Biochemist: Our target is a bacterial VWA domain-containing protein, possibly just one domain of it.

Its sequence is: MAGQGMGEYCVDIVMCIDATGSMAPIIDEVKKNAISFYEKFIESMEENDKEVETLRIKVIAFRDYGCDSEPMIESQFFTLPEGNDEFRAFVNGIEAKGGGDTPENALEAIALALKSDWTTGGAKRRHVILVFSDAPALPLGARASSSSYPSGMPADIAQLGAWWEATDQTLGSNYQAKAGRLVAFVPNAEPWTELQAWNRYWPAFSPAGTGLPDVDIQSAIDLVVGSF

The starting nanobody is: QVQLQESGGGLVQPGGSLRLSCAASGFTFRSYGMNWVRQAPGEGREWVSSITSGGGFTYYADSVKGRFTIARDNVKNTLYLLMDSLKSDDTAVYYCARSLLQYTRNFEYYTSWGQGTQVTVSS

Predicted starting complex, target first:
Amino acid sequence: MAGQGMGEYCVDIVMCIDATGSMAPIIDEVKKNAISFYEKFIESMEENDKEVETLRIKVIAFRDYGCDSEPMIESQFFTLPEGNDEFRAFVNGIEAKGGGDTPENALEAIALALKSDWTTGGAKRRHVILVFSDAPALPLGARASSSSYPSGMPADIAQLGAWWEATDQTLGSNYQAKAGRLVAFVPNAEPWTELQAWNRYWPAFSPAGTGLPDVDIQSAIDLVVGSF
Amino acid sequence: QVQLQESGGGLVQPGGSLRLSCAASGFTFRSYGMNWVRQAPGEGREWVSSITSGGGFTYYADSVKGRFTIARDNVKNTLYLLMDSLKSDDTAVYYCARSLLQYTRNFEYYTSWGQGTQVTVSS
Repeated sequence: MAGQGMGEYCVDIVMCIDATGSMAPIIDEVKKNAISFYEKFIESMEENDKEVETLRIKVIAFRDYGCDSEPMIESQFFTLPEGNDEFRAFVNGIEAKGGGDTPENALEAIALALKSDWTTGGAKRRHVILVFSDAPALPLGARASSSSYPSGMPADIAQLGAWWEATDQTLGSNYQAKAGRLVAFVPNAEPWTELQAWNRYWPAFSPAGTGLPDVDIQSAIDLVVGSF
Repeated sequence: QVQLQESGGGLVQPGGSLRLSCAASGFTFRSYGMNWVRQAPGEGREWVSSITSGGGFTYYADSVKGRFTIARDNVKNTLYLLMDSLKSDDTAVYYCARSLLQYTRNFEYYTSWGQGTQVTVSS
């Protein structure tokens, strides 16, 4: 619908993907849909009577700081649709490998996402963190002795939660809590179940130990848009 | 066109301090991870430090940890390296570099390099 006087959405999505070997089907799904992602997103927004001013997407492929030489592979934001080819090329370079155990550093990936260069422009903003993982997450800081572990991580899940609510000044990014949406395709296991205490958290739980069922990109987009 | 221009190098005594700057243009500076790399005469390139796009995470080589501080100003599009307690081993040309990843030590992912600035530590 033509909503004269309605604000347009500036949407930033940080897609956090568990890039261990068991996640190959999800990574392949993202690869297959990278070129059409913008069109699918716009269609879902229009079905909800919402207009998009800008859409940016960033990818964080995460593994285990203790087991991998490059446990976090984080792109810049790609502005879509102009950056479709660059987004696809980046995702095509992600290999489903490493980690070796069940839990990965997904909470650190969320911390990296929160410190992103989020947009402050536009009348309406959405700062979306979209997570795909088939495993429980390691506790924050479990790998803090790793040589690749950065300075500036939150100390524990309580501090990460304060970052999520933008009530802890150590975050220091332009993240805005009211704009925040955490959308997660994850197992019904810790800490994903504990995060249900967070505001603006939209989990789609899989049964523990079954991997991710056939999650398609359209369903992920629809859940993201539905959280607006 | 991506441009990176370092400045602030010079001659300094052991124990002294310098601040290097890298002015960036031709790309959206705030969206990229940035890096300092140095090269001593007759040696290969050595990664020194990295900082993520928002400045929230920083990384340091063991040889400089505790003495050097990387920082960025995303309003002025400038990368910094604050160097304290300088030693003769720090003598090198210092380059700033943009990377495809927010953090990597793999130079294959470094897409743009500055011309370098000379730092010389000697009595």

Which site are we discussing?

Structural biologist: A target surface that includes the strand from Met72 to Glu74, neighbouring helices, and loops around Asp117 and from Ser147 to Met153. Numbering runs sequentially along each chain, without an antibody scheme. All structures and binding effects here are computed predictions, not experimental findings.

Biochemist: Should the nanobody's Leu101 to Tyr, in CDR3, go into affinity maturation?

Structural biologist: The starting design has no reliable placement on the target, so Leu101 has no assignable partners. The mutation is optional; predicted binding seems unaffected. The mutant's placement is also uncertain, and the start remains our baseline, the best design so far.

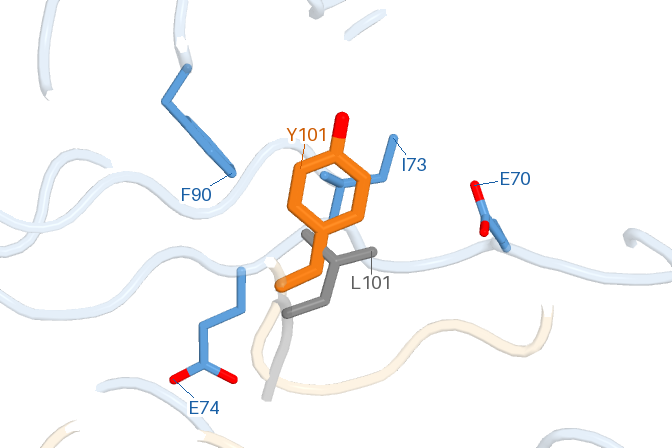
Binder Leu101 to Tyr, with the old side chain gray, the new one orange, and target Glu70, Ile73, Glu74 and Phe90 blue. Dashes in these pictures mark polar contacts in a single prediction; the text counts only contacts that most of the models share.

Biochemist: Would a mutant with Ser31 to Asn in CDR1, plus Phe57 to Leu and Tyr59 to Asn in CDR2, be preferred over the baseline?

Structural biologist: The original residues have no dependable contacts to compare. No, the baseline is predicted to bind better. The mutant loses two aromatic rings, but without a trustworthy pose I cannot blame any one mutation.

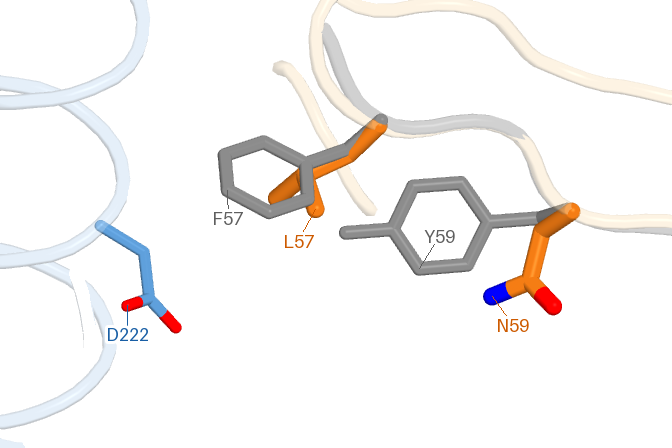
Binder Phe57 to Leu and Tyr59 to Asn near target Asp222, with the old binder laid onto the new pose.

Biochemist: How would you characterise Gln102 to Asp in CDR3?

Structural biologist: What Gln102 touches is unresolved in this baseline. The prediction is impaired binding, so glutamine stays. Aspartate is shorter and negatively charged, but the mutant has no clear interface to explain the loss.

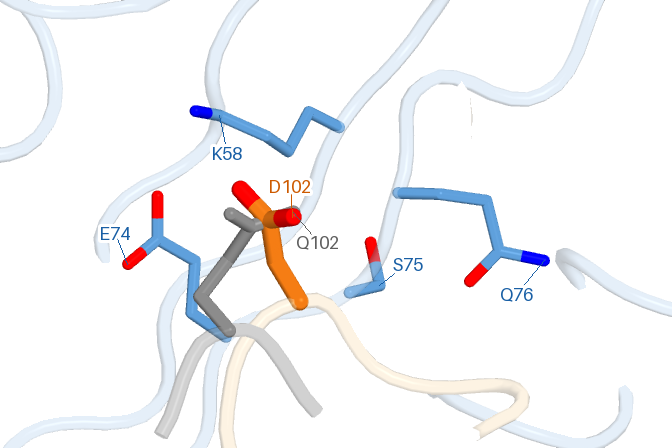
Binder Gln102 to Asp, with target Lys58, Glu74, Ser75 and Gln76.

Biochemist: Does Gln102 to Arg improve, impair or maintain binding?

Structural biologist: Starting from the same unplaced glutamine, it likely impairs binding in the model, again without a settled pose. Since both charges fare worse, I would tentatively infer that the neutral amide suits this position. We keep it.

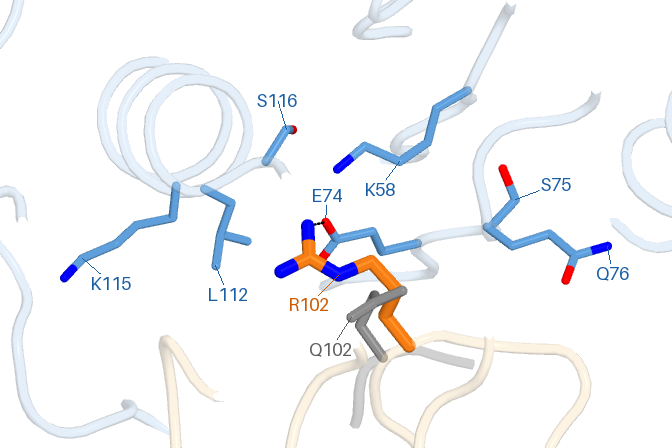
Binder Gln102 to Arg, with target residues including Glu74, Gln76, Leu112 and Lys115.

Biochemist: Should Leu101 to Tyr, Tyr103 to Phe and Phe107 to Leu go forward together?

Structural biologist: None of these CDR3 residues has defined partners beforehand. Yes; the combination seems to boost predicted binding and becomes the baseline. The nanobody now adopts a credible pose, with Tyr101 against target Ile73 and Phe90, and Phe103 against target Ser148. Its Leu107 makes no consistent contact.

A tyrosine ring plausibly suits that hydrophobic patch. Yet Tyr101 alone made no apparent difference, so one or both of the other mutations must contribute.

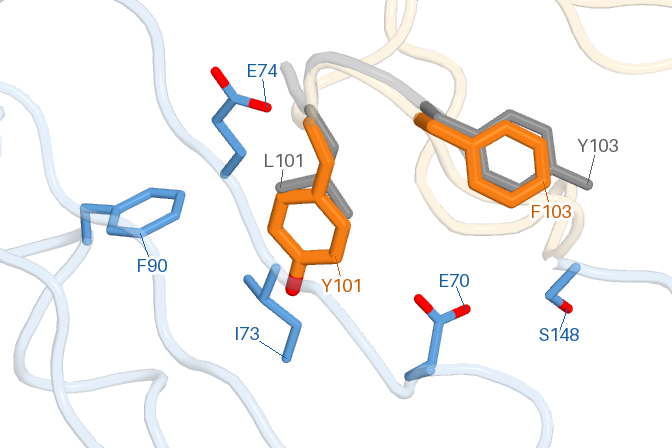
Binder Leu101 to Tyr and Tyr103 to Phe, with target Glu70, Ile73, Glu74, Phe90 and Ser148.

Biochemist: Would Thr52 to Ser, in CDR2, be preferred over that baseline?

Structural biologist: Thr52 has no persistent contact with the target. Yes, the mutant is predicted to bind better, and we carry it forward. Ser52 has no such contact either, so the interface offers no direct explanation. Removing a methyl group may help the loop settle.

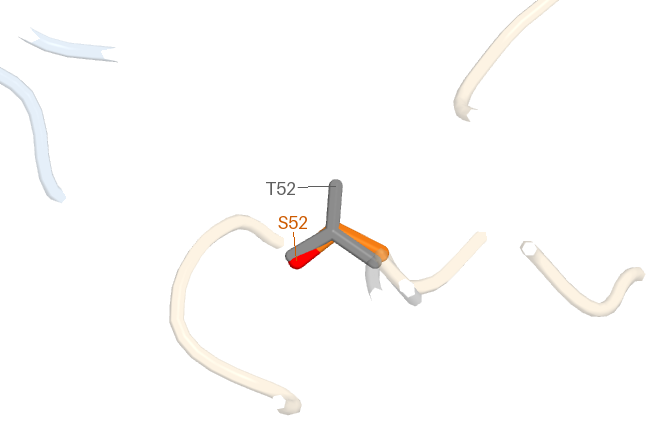
Binder Thr52 to Ser, with no target residue close enough to draw.

Biochemist: What is the outcome of Arg105 to Gly in CDR3?

Structural biologist: Arg105 hydrogen-bonds to target Ser147. Predicted binding is severely impaired, and the nanobody can no longer be placed reliably. Glycine removes the long hydrogen-bond donor and makes the backbone more flexible, either of which could unsettle CDR3. Arginine stays.

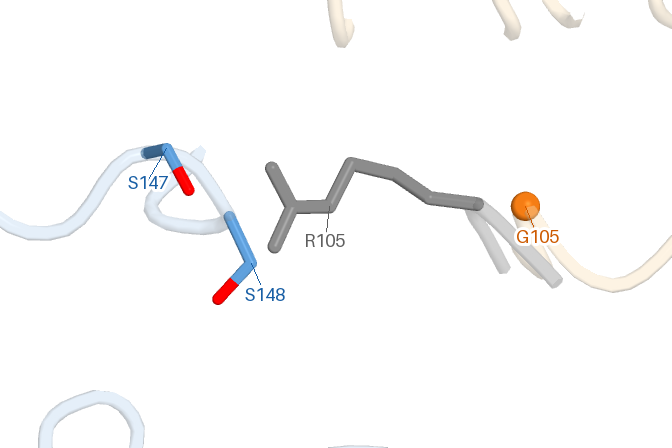
Binder Arg105 to Gly, with target Ser147 and Ser148.

Biochemist: What is your estimate for Phe57 to Leu and Thr58 to Met in CDR2, with Gln102 to His in CDR3?

Structural biologist: Phe57 nestles among target Ala111, Leu112, Lys115, Pro150, Gly152, Met153 and Trp163. Thr58 makes a backbone-to-backbone hydrogen bond with target Ser151. Gln102 makes one with target Glu74 and also rests against it.

This mutant likely impairs binding greatly in the model, and it loses the defined pose, so the baseline stands. Leucine may underfill the largely hydrophobic pocket around the ring, though the three mutations cannot be separated.

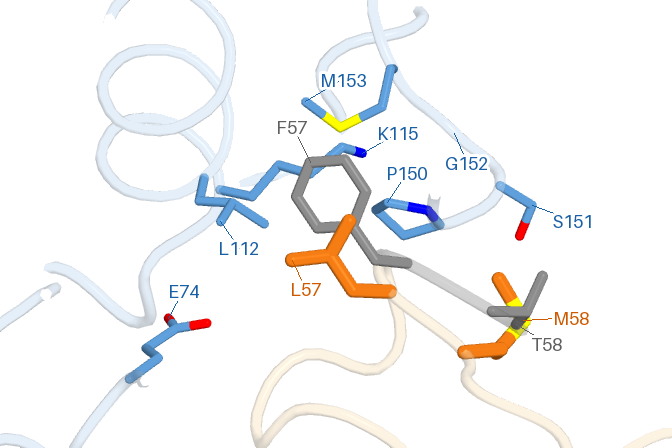
Binder Phe57 to Leu and Thr58 to Met, with target residues including Leu112, Lys115, Pro150, Ser151 and Met153.

Biochemist: Should Ser53 to Gly, in CDR2, go into the maturation round?

Structural biologist: Ser53 has no stable partner on the target. Yes; the mutation is expected to boost binding and joins the baseline. Gly53 gains no partner, so contacts do not explain this. Glycine might allow a turn that serine strains.

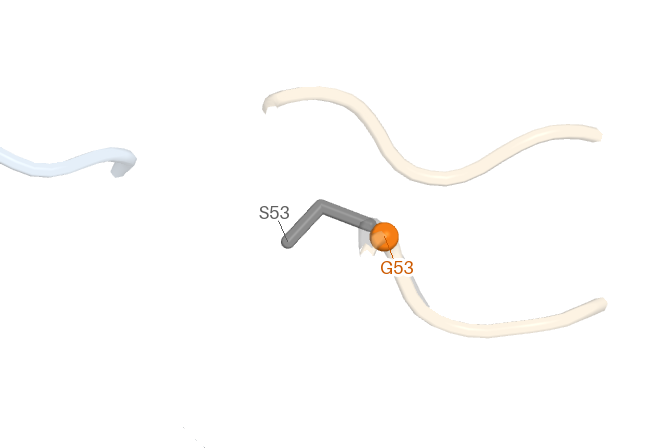
Binder Ser53 to Gly, with no target residue near enough to show.

Biochemist: Would you prefer Phe29 to Val, in CDR1, over the baseline?

Structural biologist: Phe29 does not steadily touch the target. Yes, the mutant is predicted to bind far better, making it the new baseline. Val29 has no steady contact either, but other binder residues change theirs. Ser31 gains a hydrogen bond to target Asp117, and Gln102 now leans on target Ser75. Gly55 forms a backbone-to-backbone hydrogen bond with target Lys115, while Gly56 loses its backbone bond to that residue.

I infer that the smaller side chain lets the loops seat differently against the target.

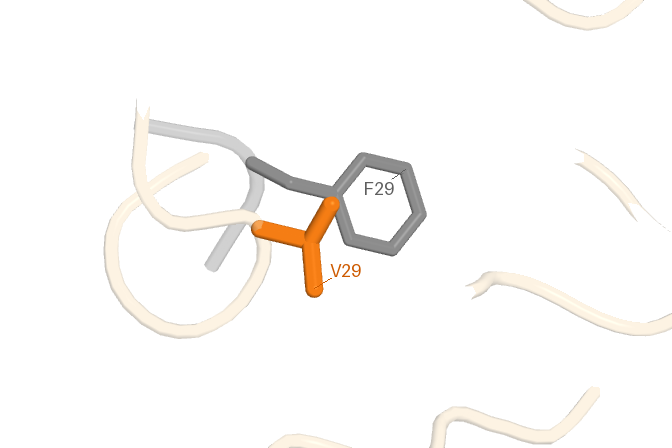
Binder Phe29 to Val, with no target residue within drawing range.

Biochemist: How would you characterise Tyr109 to Phe in CDR3?

Structural biologist: Tyr109 only grazes target Glu70. Computed binding is essentially unchanged, so we retain tyrosine. Phenylalanine brushes the same residue, suggesting that the hydroxyl adds little at this edge of the interface.

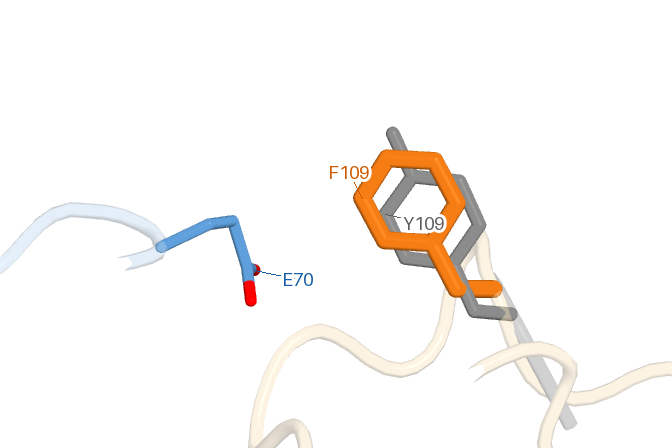
Binder Tyr109 to Phe beside target Glu70.

Biochemist: Would Tyr59 to Leu, in CDR2, improve, impair or maintain binding?

Structural biologist: Tyr59 lies along target Ser148, Tyr149 and Pro150. The mutation likely impairs modelled binding, and by a large margin. Leucine reaches only Ser148 of that stretch. The binder's CDR3 loses packing too: Tyr101 with target Glu70, Gln102 with target Ser75, and Phe103 with target Ser148.

The broad ring probably covers this target loop in a way leucine cannot, helping hold the wider interface in position. Tyrosine stays.

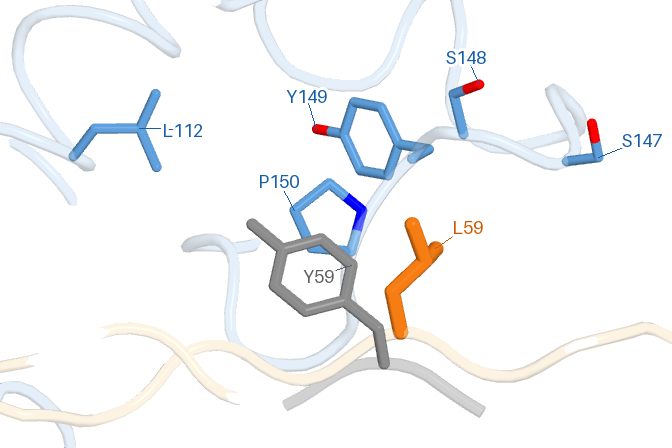
Binder Tyr59 to Leu, with target Leu112 and Ser147 through Pro150.

Biochemist: Should Leu100 to Thr, Phe103 to Tyr and Arg105 to Lys, all in CDR3, go forward?

Structural biologist: Leu100 skims target Glu74 and Gln76, and Phe103 rests on target Ser148. Arg105 hydrogen-bonds to target Ser147 and Ser148, also packing against the former. No; the set seems to undermine predicted binding, so we leave it out.

In the mutant, Thr100 keeps the same faint contacts, Tyr103 only brushes target Met72 and Ser148, and Lys105 has no lasting partner. Tyr101 also loses its packing with target Glu70. Lysine may fail to reproduce the hydrogen bonds of arginine's forked guanidinium group, but this mutant does not isolate that effect.

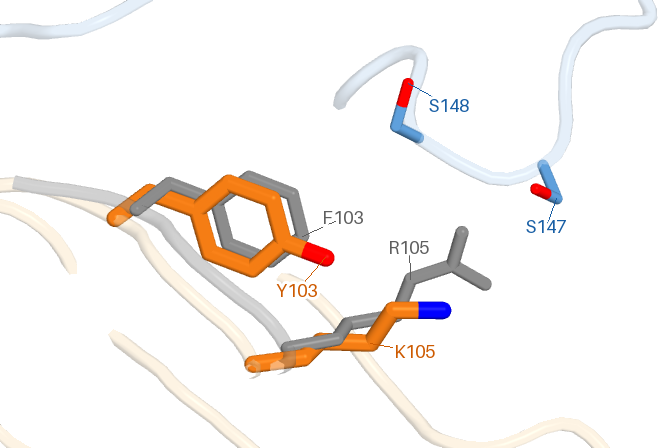
Binder Phe103 to Tyr and Arg105 to Lys, with target Ser147 and Ser148.

Biochemist: Would Arg30 to Lys, in CDR1, be preferred over the baseline?

Structural biologist: Arg30 sits against target Asp117 and forms a salt bridge with it. No; neither design is predicted to bind better, and arginine stays. Lysine preserves both interactions, so either long, positive side chain seems to serve here.

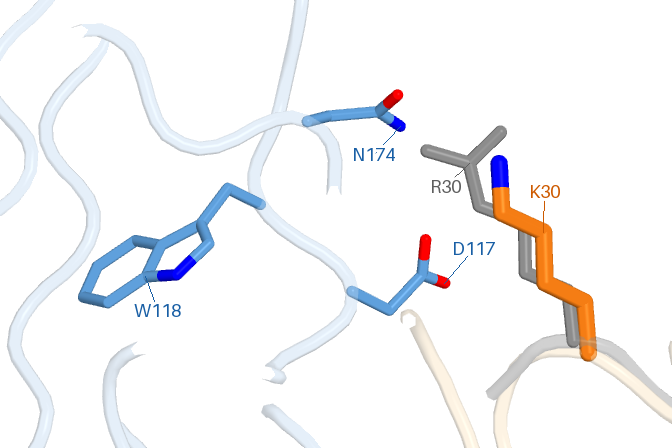
Binder Arg30 to Lys, with target Asp117, Trp118 and Asn174.

Biochemist: Which design is best overall?

Structural biologist: The one carrying Phe29 to Val, Thr52 to Ser, Ser53 to Gly, Leu101 to Tyr, Tyr103 to Phe and Phe107 to Leu. It has a confidently modelled interface and is predicted to bind far better than the start.

Its sequence is: QVQLQESGGGLVQPGGSLRLSCAASGFTVRSYGMNWVRQAPGEGREWVSSISGGGGFTYYADSVKGRFTIARDNVKNTLYLLMDSLKSDDTAVYYCARSLYQFTRNLEYYTSWGQGTQVTVSS

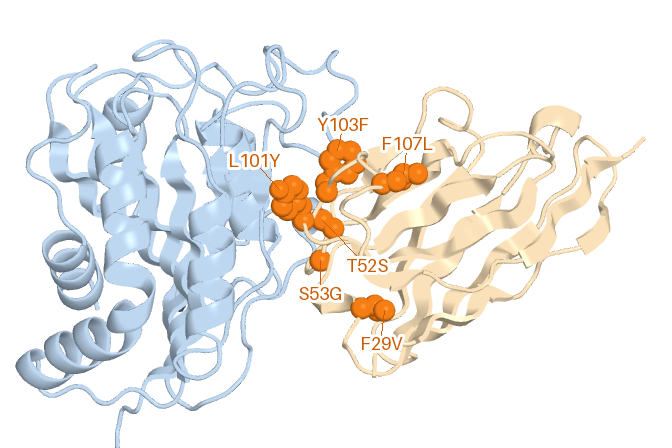
The whole final complex, with the target pale blue, the binder pale orange, and side chains that differ from the start as orange spheres.

Biochemist: What does this target want from a binder?

Structural biologist: The predictions favour aromatic rings on the binder: Phe57 in the pocket by target Leu112 and Trp163, Tyr59 along target Ser148 to Pro150, Tyr101 against target Ile73 and Phe90, and Phe103 on target Ser148.

Among polar binder residues, they favour Arg105 reaching target Ser147 and Ser148, neutral Gln102 beside target Glu74 and Ser75, and arginine or lysine at position 30 facing target Asp117. Binder Ser31, Thr104 and the backbones of Gly55 and Thr58 add hydrogen bonds. Smaller residues are favoured at binder positions 29, 52 and 53, perhaps because they shape the loops.

They argue against leucine at binder position 59, glycine at 105 and, at least in the starting design, a charge at 102. Leucine at 57 and lysine at 105 also warrant caution, although each appears only alongside other mutations.